The binder covers a surface of helices, strands and loops on a transglutaminase-like domain-containing protein from Geobacteraceae, where aromatic and aliphatic side chains lie among charged ones. Every structure and binding effect described here is computed, not measured.

Target: MKYVHISLMKARSDPFQELLFRLAHRFRCAILRSNPRTGRLITLRDFPVGACGDASLLLAKYLQVNGCGRPLYIVGKRNGLIHAWLQLGDLTIDITADQFDDQDAGVIVSAESAWHLSFNGKIYSVADFCLYDQLSAFELTKAYKVITRSL

Starting design, a 90-residue minibinder: MLTYEEKKEKLKEVLEEYEKEYKNPGYGIYGGFLRGINPDPFEAIKFKGKEFNNYKDLLKELEITFKEFYEIFYELAEENPEKFKKLSSV

Predicted structure:
Amino acid sequence: MKYVHISLMKARSDPFQELLFRLAHRFRCAILRSNPRTGRLITLRDFPVGACGDASLLLAKYLQVNGCGRPLYIVGKRNGLIHAWLQLGDLTIDITADQFDDQDAGVIVSAESAWHLSFNGKIYSVADFCLYDQLSAFELTKAYKVITRSL
Amino acid sequence: MLTYEEKKEKLKEVLEEYEKEYKNPGYGIYGGFLRGINPDPFEAIKFKGKEFNNYKDLLKELEITFKEFYEIFYELAEENPEKFKKLSSV
């Protein structure tokens, strides 16, 4: 019986990409379970709608605490819609893309995302909210503690 | 010197100008302003025929401190909860 090994049959999974997906998924689930009253982040009240900026900044802290590095904060614009997400090396990381009617995935970790390319994203900064003004750093720290309480 | 309510009305005008250009829900686009970030890095911040390089220069023009902006924004967002809905991609 002849067996032909087809080297093109499998996409290789990257262990780091798999780790990022698990961490991002865990963090999104924690946002969904958390009571936003503590920390008073209005931007998370109707998560994922309107949450792309704050959710990305909070996720970036979680990834950094877990040794994944310091993601970049990306902002894109498509047809009058602003969207924000994270970039870590060649990986796009997004936990709020399902606020759009053309994206069903709640968590995206991808080296190639045509959907994100459609926003023509720009690097805004390193995603580190501790570098922001005192009120923002305080409020995001409070929210982070609430979200990560059970993680 | 402006009263708190006069500052609130001026900030509301700024936010309403942004709502004319963006399809995002109100506080979704303004979340960047809460963080001291221009929510649209592709465009200068525009208000009443002037352009600003950053949100702090706009707030200085309006004579609104960042602390006042933060408080007023939360009041306006609480007053207008119907702005939050799933975004259309088309």
């Amino acid at each position: 019986m002849k067996y032909v090994h087809i080297s093109l049959m499998k996409a290789r999974s990257d262990p780091f990409q798999e780790l990022l997906f698990r961490l991002a998924h865990r963090f999104r689930c924690a946002i969904l379970r958390s009571n936003p009253r503590t920390g008073r982040l209005i931007t998370l009240r109707d998560f994922p709608v309107g949450a792309c900026g704050d959710a990305s900044l909070l996720l970036a802290k979680y990834l950094q605490v877990n040794g994944c590095g310091r993601p970049l904060y990306i902002v894109g614009k498509r047809n009058g819609l602003i969207h924000a997400w994270l970039q870590l090396g060649d990986l796009t990381i997004d936990i709020t893309a399902d606020q759009f009617d053309d994206q069903d995935a709640g968590v995206i970790v991808s080296a190639e995302s045509a959907w994100h390319l459609s926003f023509n994203g720009k690097i805004y900064s390193v995603a580190d909210f501790c570098l922001y003004d005192q009120l923002s750093a305080f409020e995001l720290t409070k929210a982070y503690k609430v979200i990560t309480r059970s993680l | 010197m402006l009263t708190y309510e006069e500052k609130k009305e001026k900030l509301k005008e700024v936010l309403e100008e942004y709502e004319k250009e963006y399809k995002n829900p109100g506080y979704g686009i303004y979340g960047g302003f809460l963080r001291g970030i221009n929510p649209d890095p592709f465009e200068a911040i525009k208000f009443k025929g002037k352009e600003f390089n950053n949100y702090k220069d706009l707030l200085k023009e309006l004579e609104i401190t960042f602390k006042e902006f933060y408080e007023i924004f939360y009041e306006l967002a609480e007053e207008n909860p119907e702005k939050f809905k799933k975004l259309s991609s088309v």

Each step edits the working design, the best so far, and is compared with it. Edited residues are always the binder's.

## Step 1: E78R, F84Y, L87T

The E78R/F84Y/L87T mutant looks like a step backward in predicted binding. Originally, E78 in helix 4 forms a salt bridge with target R45. In helix 5, F84 rests against target R45 and D46, and L87 makes backbone hydrogen bonds with target Q99 and D101. All of these disappear. Arginine at 78 could be repelled by R45, but the edits are not tested separately.

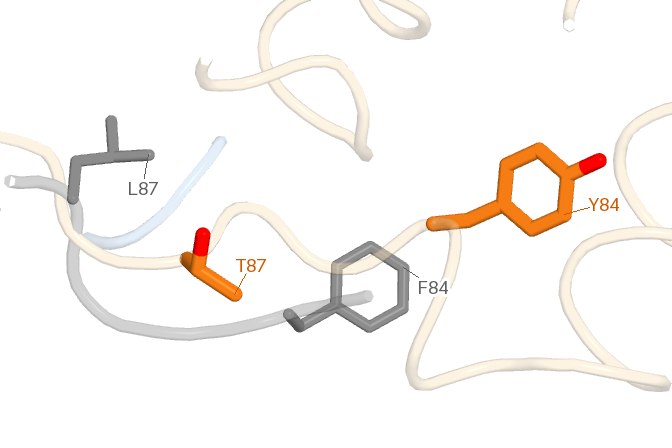
F84Y and L87T, with the old binder overlaid on the new pose, old side chains gray and new ones orange; target residues, blue in the close-ups, are too distant to appear. Dashes in these pictures mark polar contacts in a single prediction; the discussion ignores those that don't recur across predictions.

## Step 2: G28Y

The G28Y variant shows essentially unchanged predicted binding and is not kept. Glycine in helix 2 only grazes target G50, whereas tyrosine reaches target C52 and I82. Contacts from binder D40 and K86 are lost, perhaps offsetting the added surface.

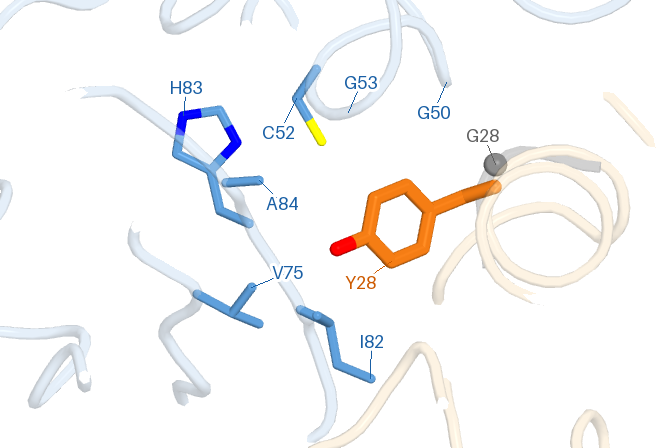
G28Y near target G50, C52 and I82.

## Step 3: K86N

K86N is classified as affinity-reducing in the prediction. The long lysine in helix 5 lies against target Q99, which the shorter asparagine apparently cannot reach. Binder N24 also loses its packing against target I82.

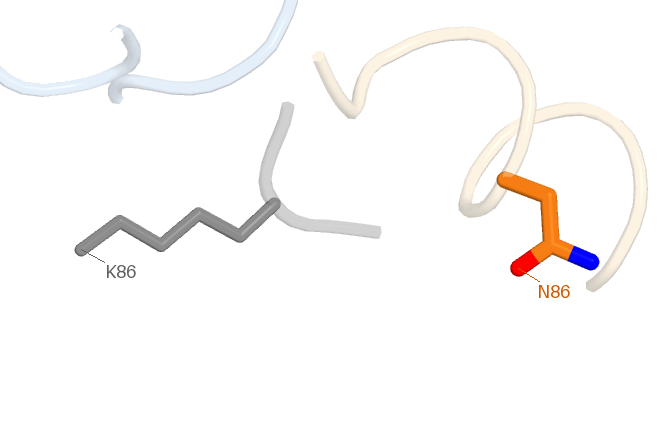
K86N, with the old binder overlaid on the new pose and no target residue close enough to draw.

## Step 4: I37E, Y55F

The I37E/Y55F mutant looks like a predicted improvement and becomes the working design. Like isoleucine, glutamate at loop position 37 lies against target Y124 and Y132, and its carboxylate can also accept a hydrogen bond from a tyrosine. Position 55, in helix 3, makes no lasting target contact as either residue. Binder R35 gains contact with target L57 and a hydrogen bond to target Y73. Neither edit can be credited alone.

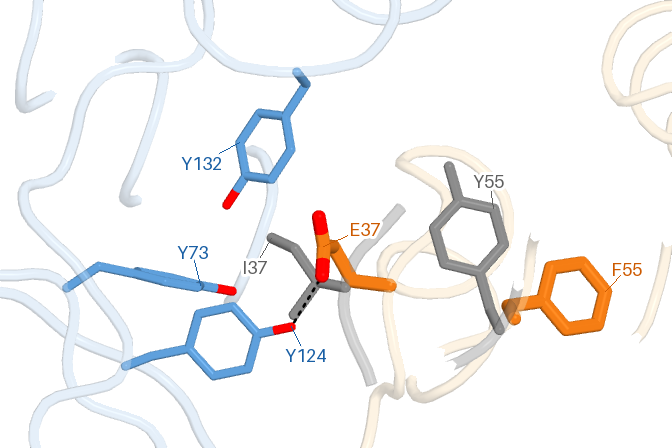
I37E and Y55F, with target Y73, Y124 and Y132.

## Step 5: K67E

The K67E variant shows about the same computed binding and is not retained. Both side chains merely brush target L135 from helix 4, so this peripheral position seems indifferent to charge reversal.

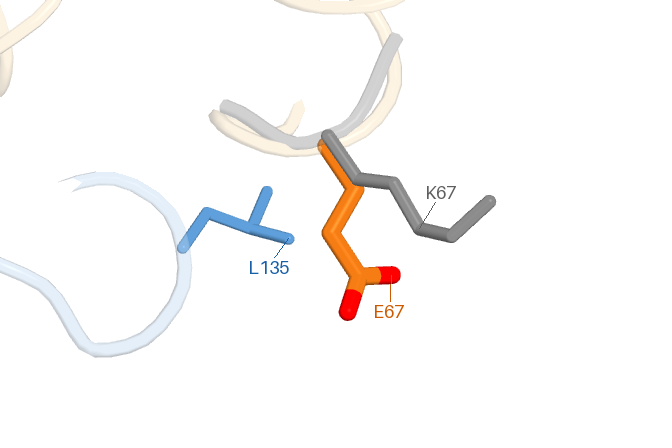
K67E beside target L135.

## Step 6: P25L, G31R, P39W

P25L/G31R/P39W is classified as strongly affinity-reducing in the prediction. Beforehand, loop residue P25 rests against target V49, G31 in helix 2 skims target T43, and loop residue P39 skims target V75 and I82. The mutant cannot be placed reliably, so its contacts are unknown. Bulky replacements may crowd the interface, and removing prolines may loosen the loops.

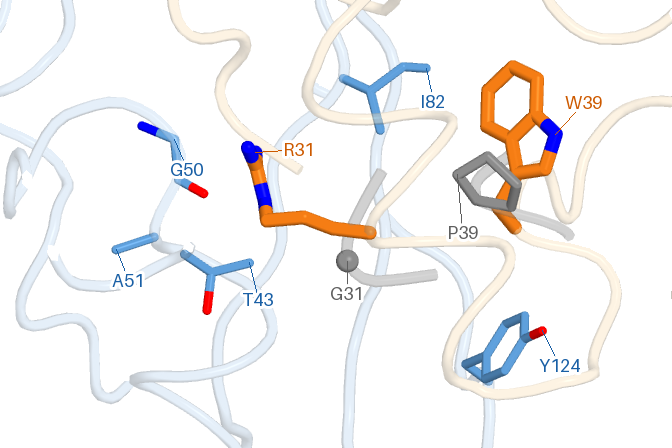
G31R and P39W, with target T43, G50, A51, I82 and Y124.

## Step 7: F66Y, F69K

The F66Y/F69K mutant looks like a large predicted setback. In helix 4, F66 contacts target D133 and L135, while tyrosine keeps only D133. Neither residue at 69 engages the target steadily. Binder K56 loses its salt bridge with D133. The added hydroxyl or the loss of the ring at 69 may disturb how the helix sits.

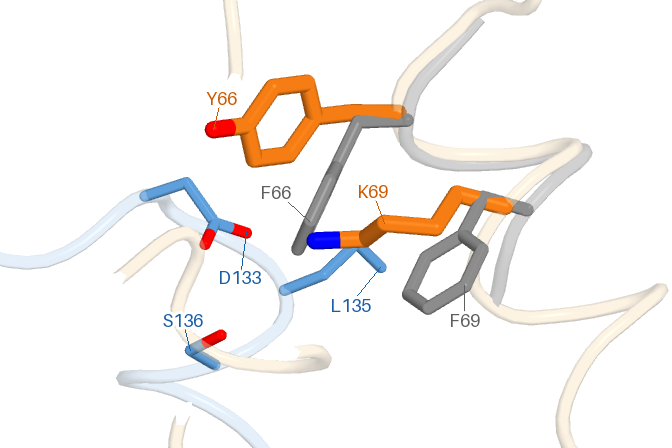
F66Y and F69K near target D133, L135 and S136.

## Step 8: L34S

The L34S variant shows much poorer predicted binding. The backbone hydrogen bond from this helix 2 position to target S136 survives, so the residue's own contacts do not explain the result. Binder K56 loses its salt bridge with target D133, and binder Y74 its hydrogen bond to the target I42 backbone. Leucine may provide hydrophobic support that small, polar serine cannot.

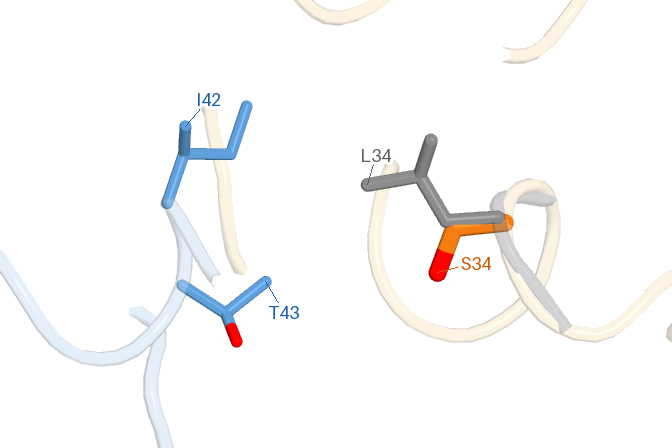
L34S near target I42 and T43.

## Step 9: K67E, F69K

K67E/F69K is classified as affinity-reducing in the model. Position 67 still only brushes target L135, and K69, like the phenylalanine, finds no steady partner. Binder E71 gains a salt bridge with target R40, but binder F73 and Y74 lose contacts with target I42, and the K56 bridge breaks. Since K67E alone appears neutral, F69K or the pairing is the likely cause.

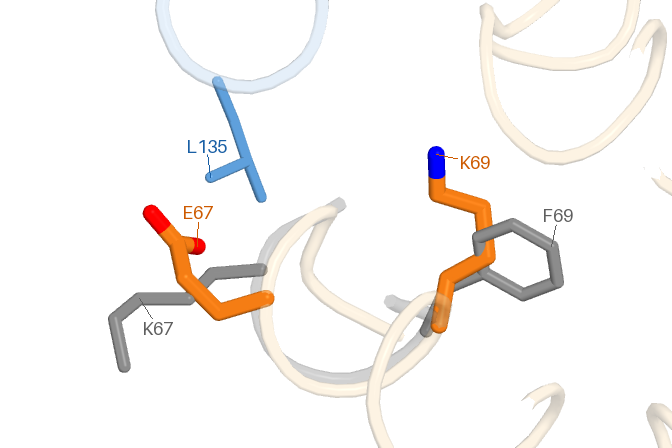
K67E and F69K, with target L135.

## Step 10: G32A, K67E, F84L

The G32A/K67E/F84L mutant looks like a predicted gain, and all three edits enter the working design. Positions 32 and 84 have no persistent target contact before or after, and 67 stays marginal. Elsewhere, binder N38 regains a backbone hydrogen bond to target Y124, and binder F42 reaches target N120. Alanine may stabilize helix 2 better than glycine, but the benefit seems indirect and cannot be assigned to one edit.

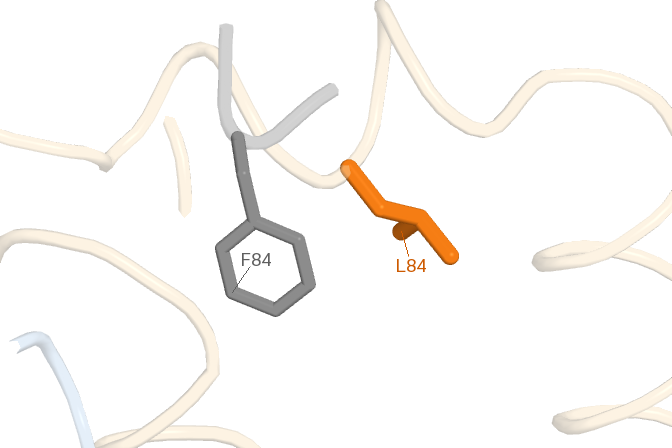
F84L, with the old binder overlaid on the new pose and no target residue within drawing range.

## Step 11: N38H, A77R

The N38H/A77R variant shows poorer predicted binding. Arginine in helix 4 makes fuller contact with target I42 than alanine does, but histidine at loop position 38 loses the backbone hydrogen bond to target Y124. Binder P25 and F42 also shed contacts, suggesting that the loops shift.

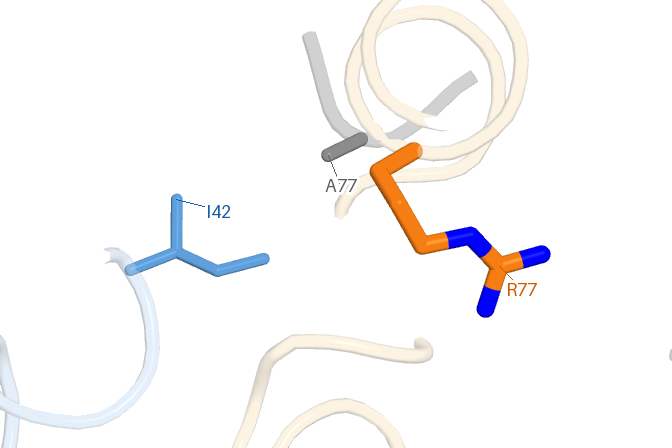
A77R beside target I42.

## Step 12: R35H, Y70F, V90L

R35H/Y70F/V90L is classified as strongly affinity-reducing in the prediction. From helix 2, R35 forms a salt bridge with target D54, hydrogen-bonds to target Y73 and lies against target L57 and Y132. Histidine, shorter and mostly neutral, trades the bridge for a hydrogen bond and loses Y73 and L57. F70 keeps target L135 and adds E139, while terminal position 90 remains unengaged. Losing the arginine is a plausible, though not isolated, cause.

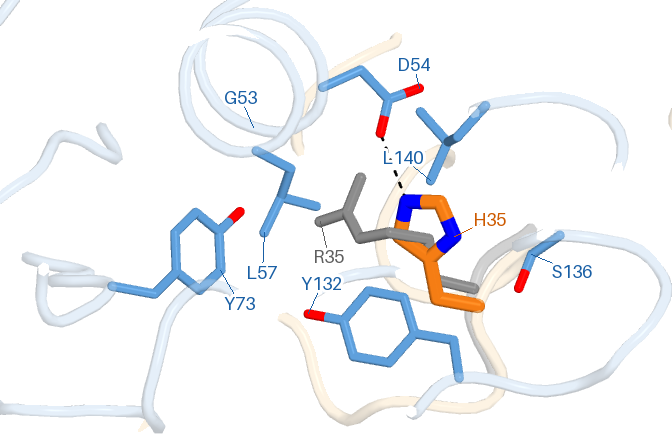
R35H among target D54, L57, Y73 and Y132.

## Step 13: G26V, P41K, Y70H

The G26V/P41K/Y70H mutant looks like a major step backward in computed binding. Valine at loop position 26 loses glycine's slight contact with target V49. Lysine at 41 keeps proline's contacts with target V75 and Y124 but exchanges K122 for Y73, while H70 still meets target L135. Binder D40 and F42 lose their packing against target K77. A flexible, positive residue may suit this loop poorly, given the target lysines nearby.

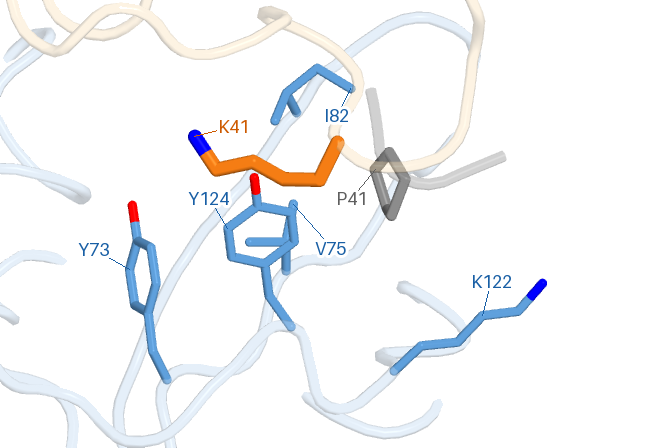
P41K near target Y73, V75, K122 and Y124.

## Step 14: F69K

The F69K variant shows better predicted binding and becomes the working design. Phenylalanine has no stable target partner, whereas lysine now forms a salt bridge with target D133 and a hydrogen bond to target S136, which probably explains the gain. It makes neither in steps 7 and 9. This design differs from the step 9 variant only by G32A and F84L, so one or both apparently let the lysine engage.

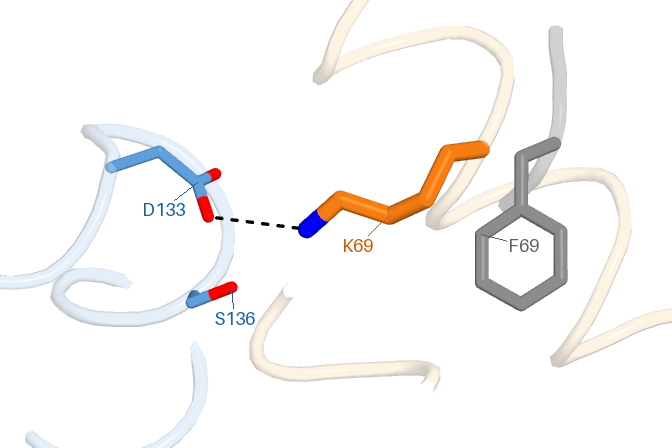
F69K with target D133 and S136.

## Step 15: G26L, L34F, E43Q

G26L/L34F/E43Q is classified as affinity-reducing in the prediction. Leucine at 26 loses the light touch on target V49. F34 keeps the backbone hydrogen bond to target S136 and adds contact with target I42. In the loop, neutral Q43 gives up the salt bridge from E43 to target K77, and binder K69 loses its hydrogen bond to S136. These polar losses may outweigh the extra packing.

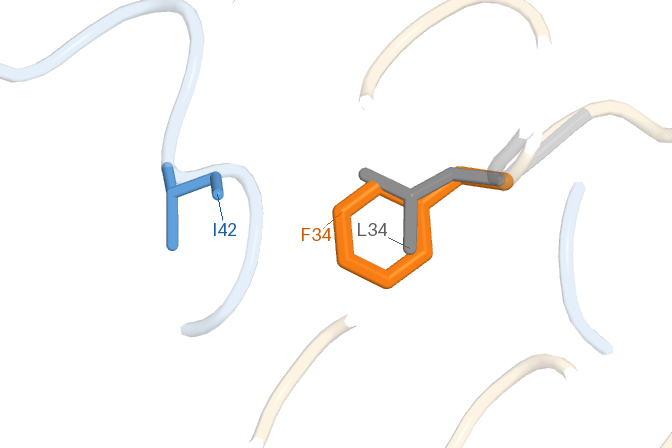
L34F beside target I42.

## What the target favors

The best design comes from step 14 and carries G32A, I37E, Y55F, K67E, F69K and F84L. It is predicted to bind far better than the starting design, with a confidently modelled interface.

Final design: MLTYEEKKEKLKEVLEEYEKEYKNPGYGIYGAFLRGENPDPFEAIKFKGKEFNNFKDLLKELEITFEEKYEIFYELAEENPEKLKKLSSV

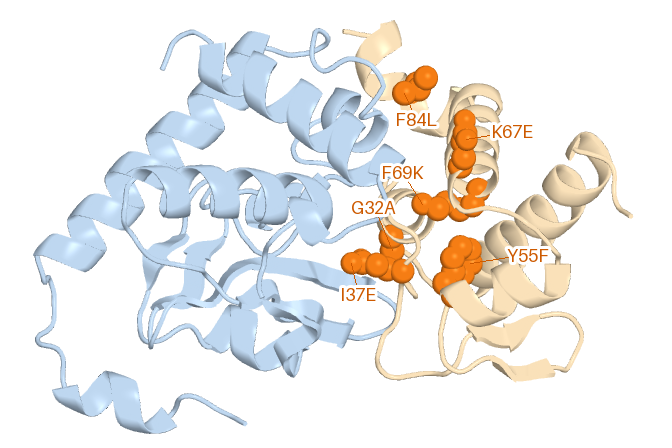
The final complex, with the target pale blue, the binder pale orange and side chains that differ from the start as orange spheres.

The predictions favor complementary charges: binder R35 for target D54, D40 and E43 for target K77, E71 for target R40, and K69 for target D133, provided the surrounding design lets it reach. Binder E37 suits target Y124 and Y132. Rings supply much of the packing, with binder Y22 on target I82, P25 on V49, Y27 on I42, P41 on V75, F42 on K77 and K122, and Y70 on L135. Binder K23 and N24 hydrogen-bond to the target backbone at G80 and I82.

The clearest single-edit warnings are against serine in place of binder L34 and, in the starting design, asparagine in place of K86. Combined edits also argue, less directly, against replacing the loop prolines, enlarging G26 or G31, or removing the charges at 35 and 43. Added bulk at the interface does not by itself bring a predicted gain.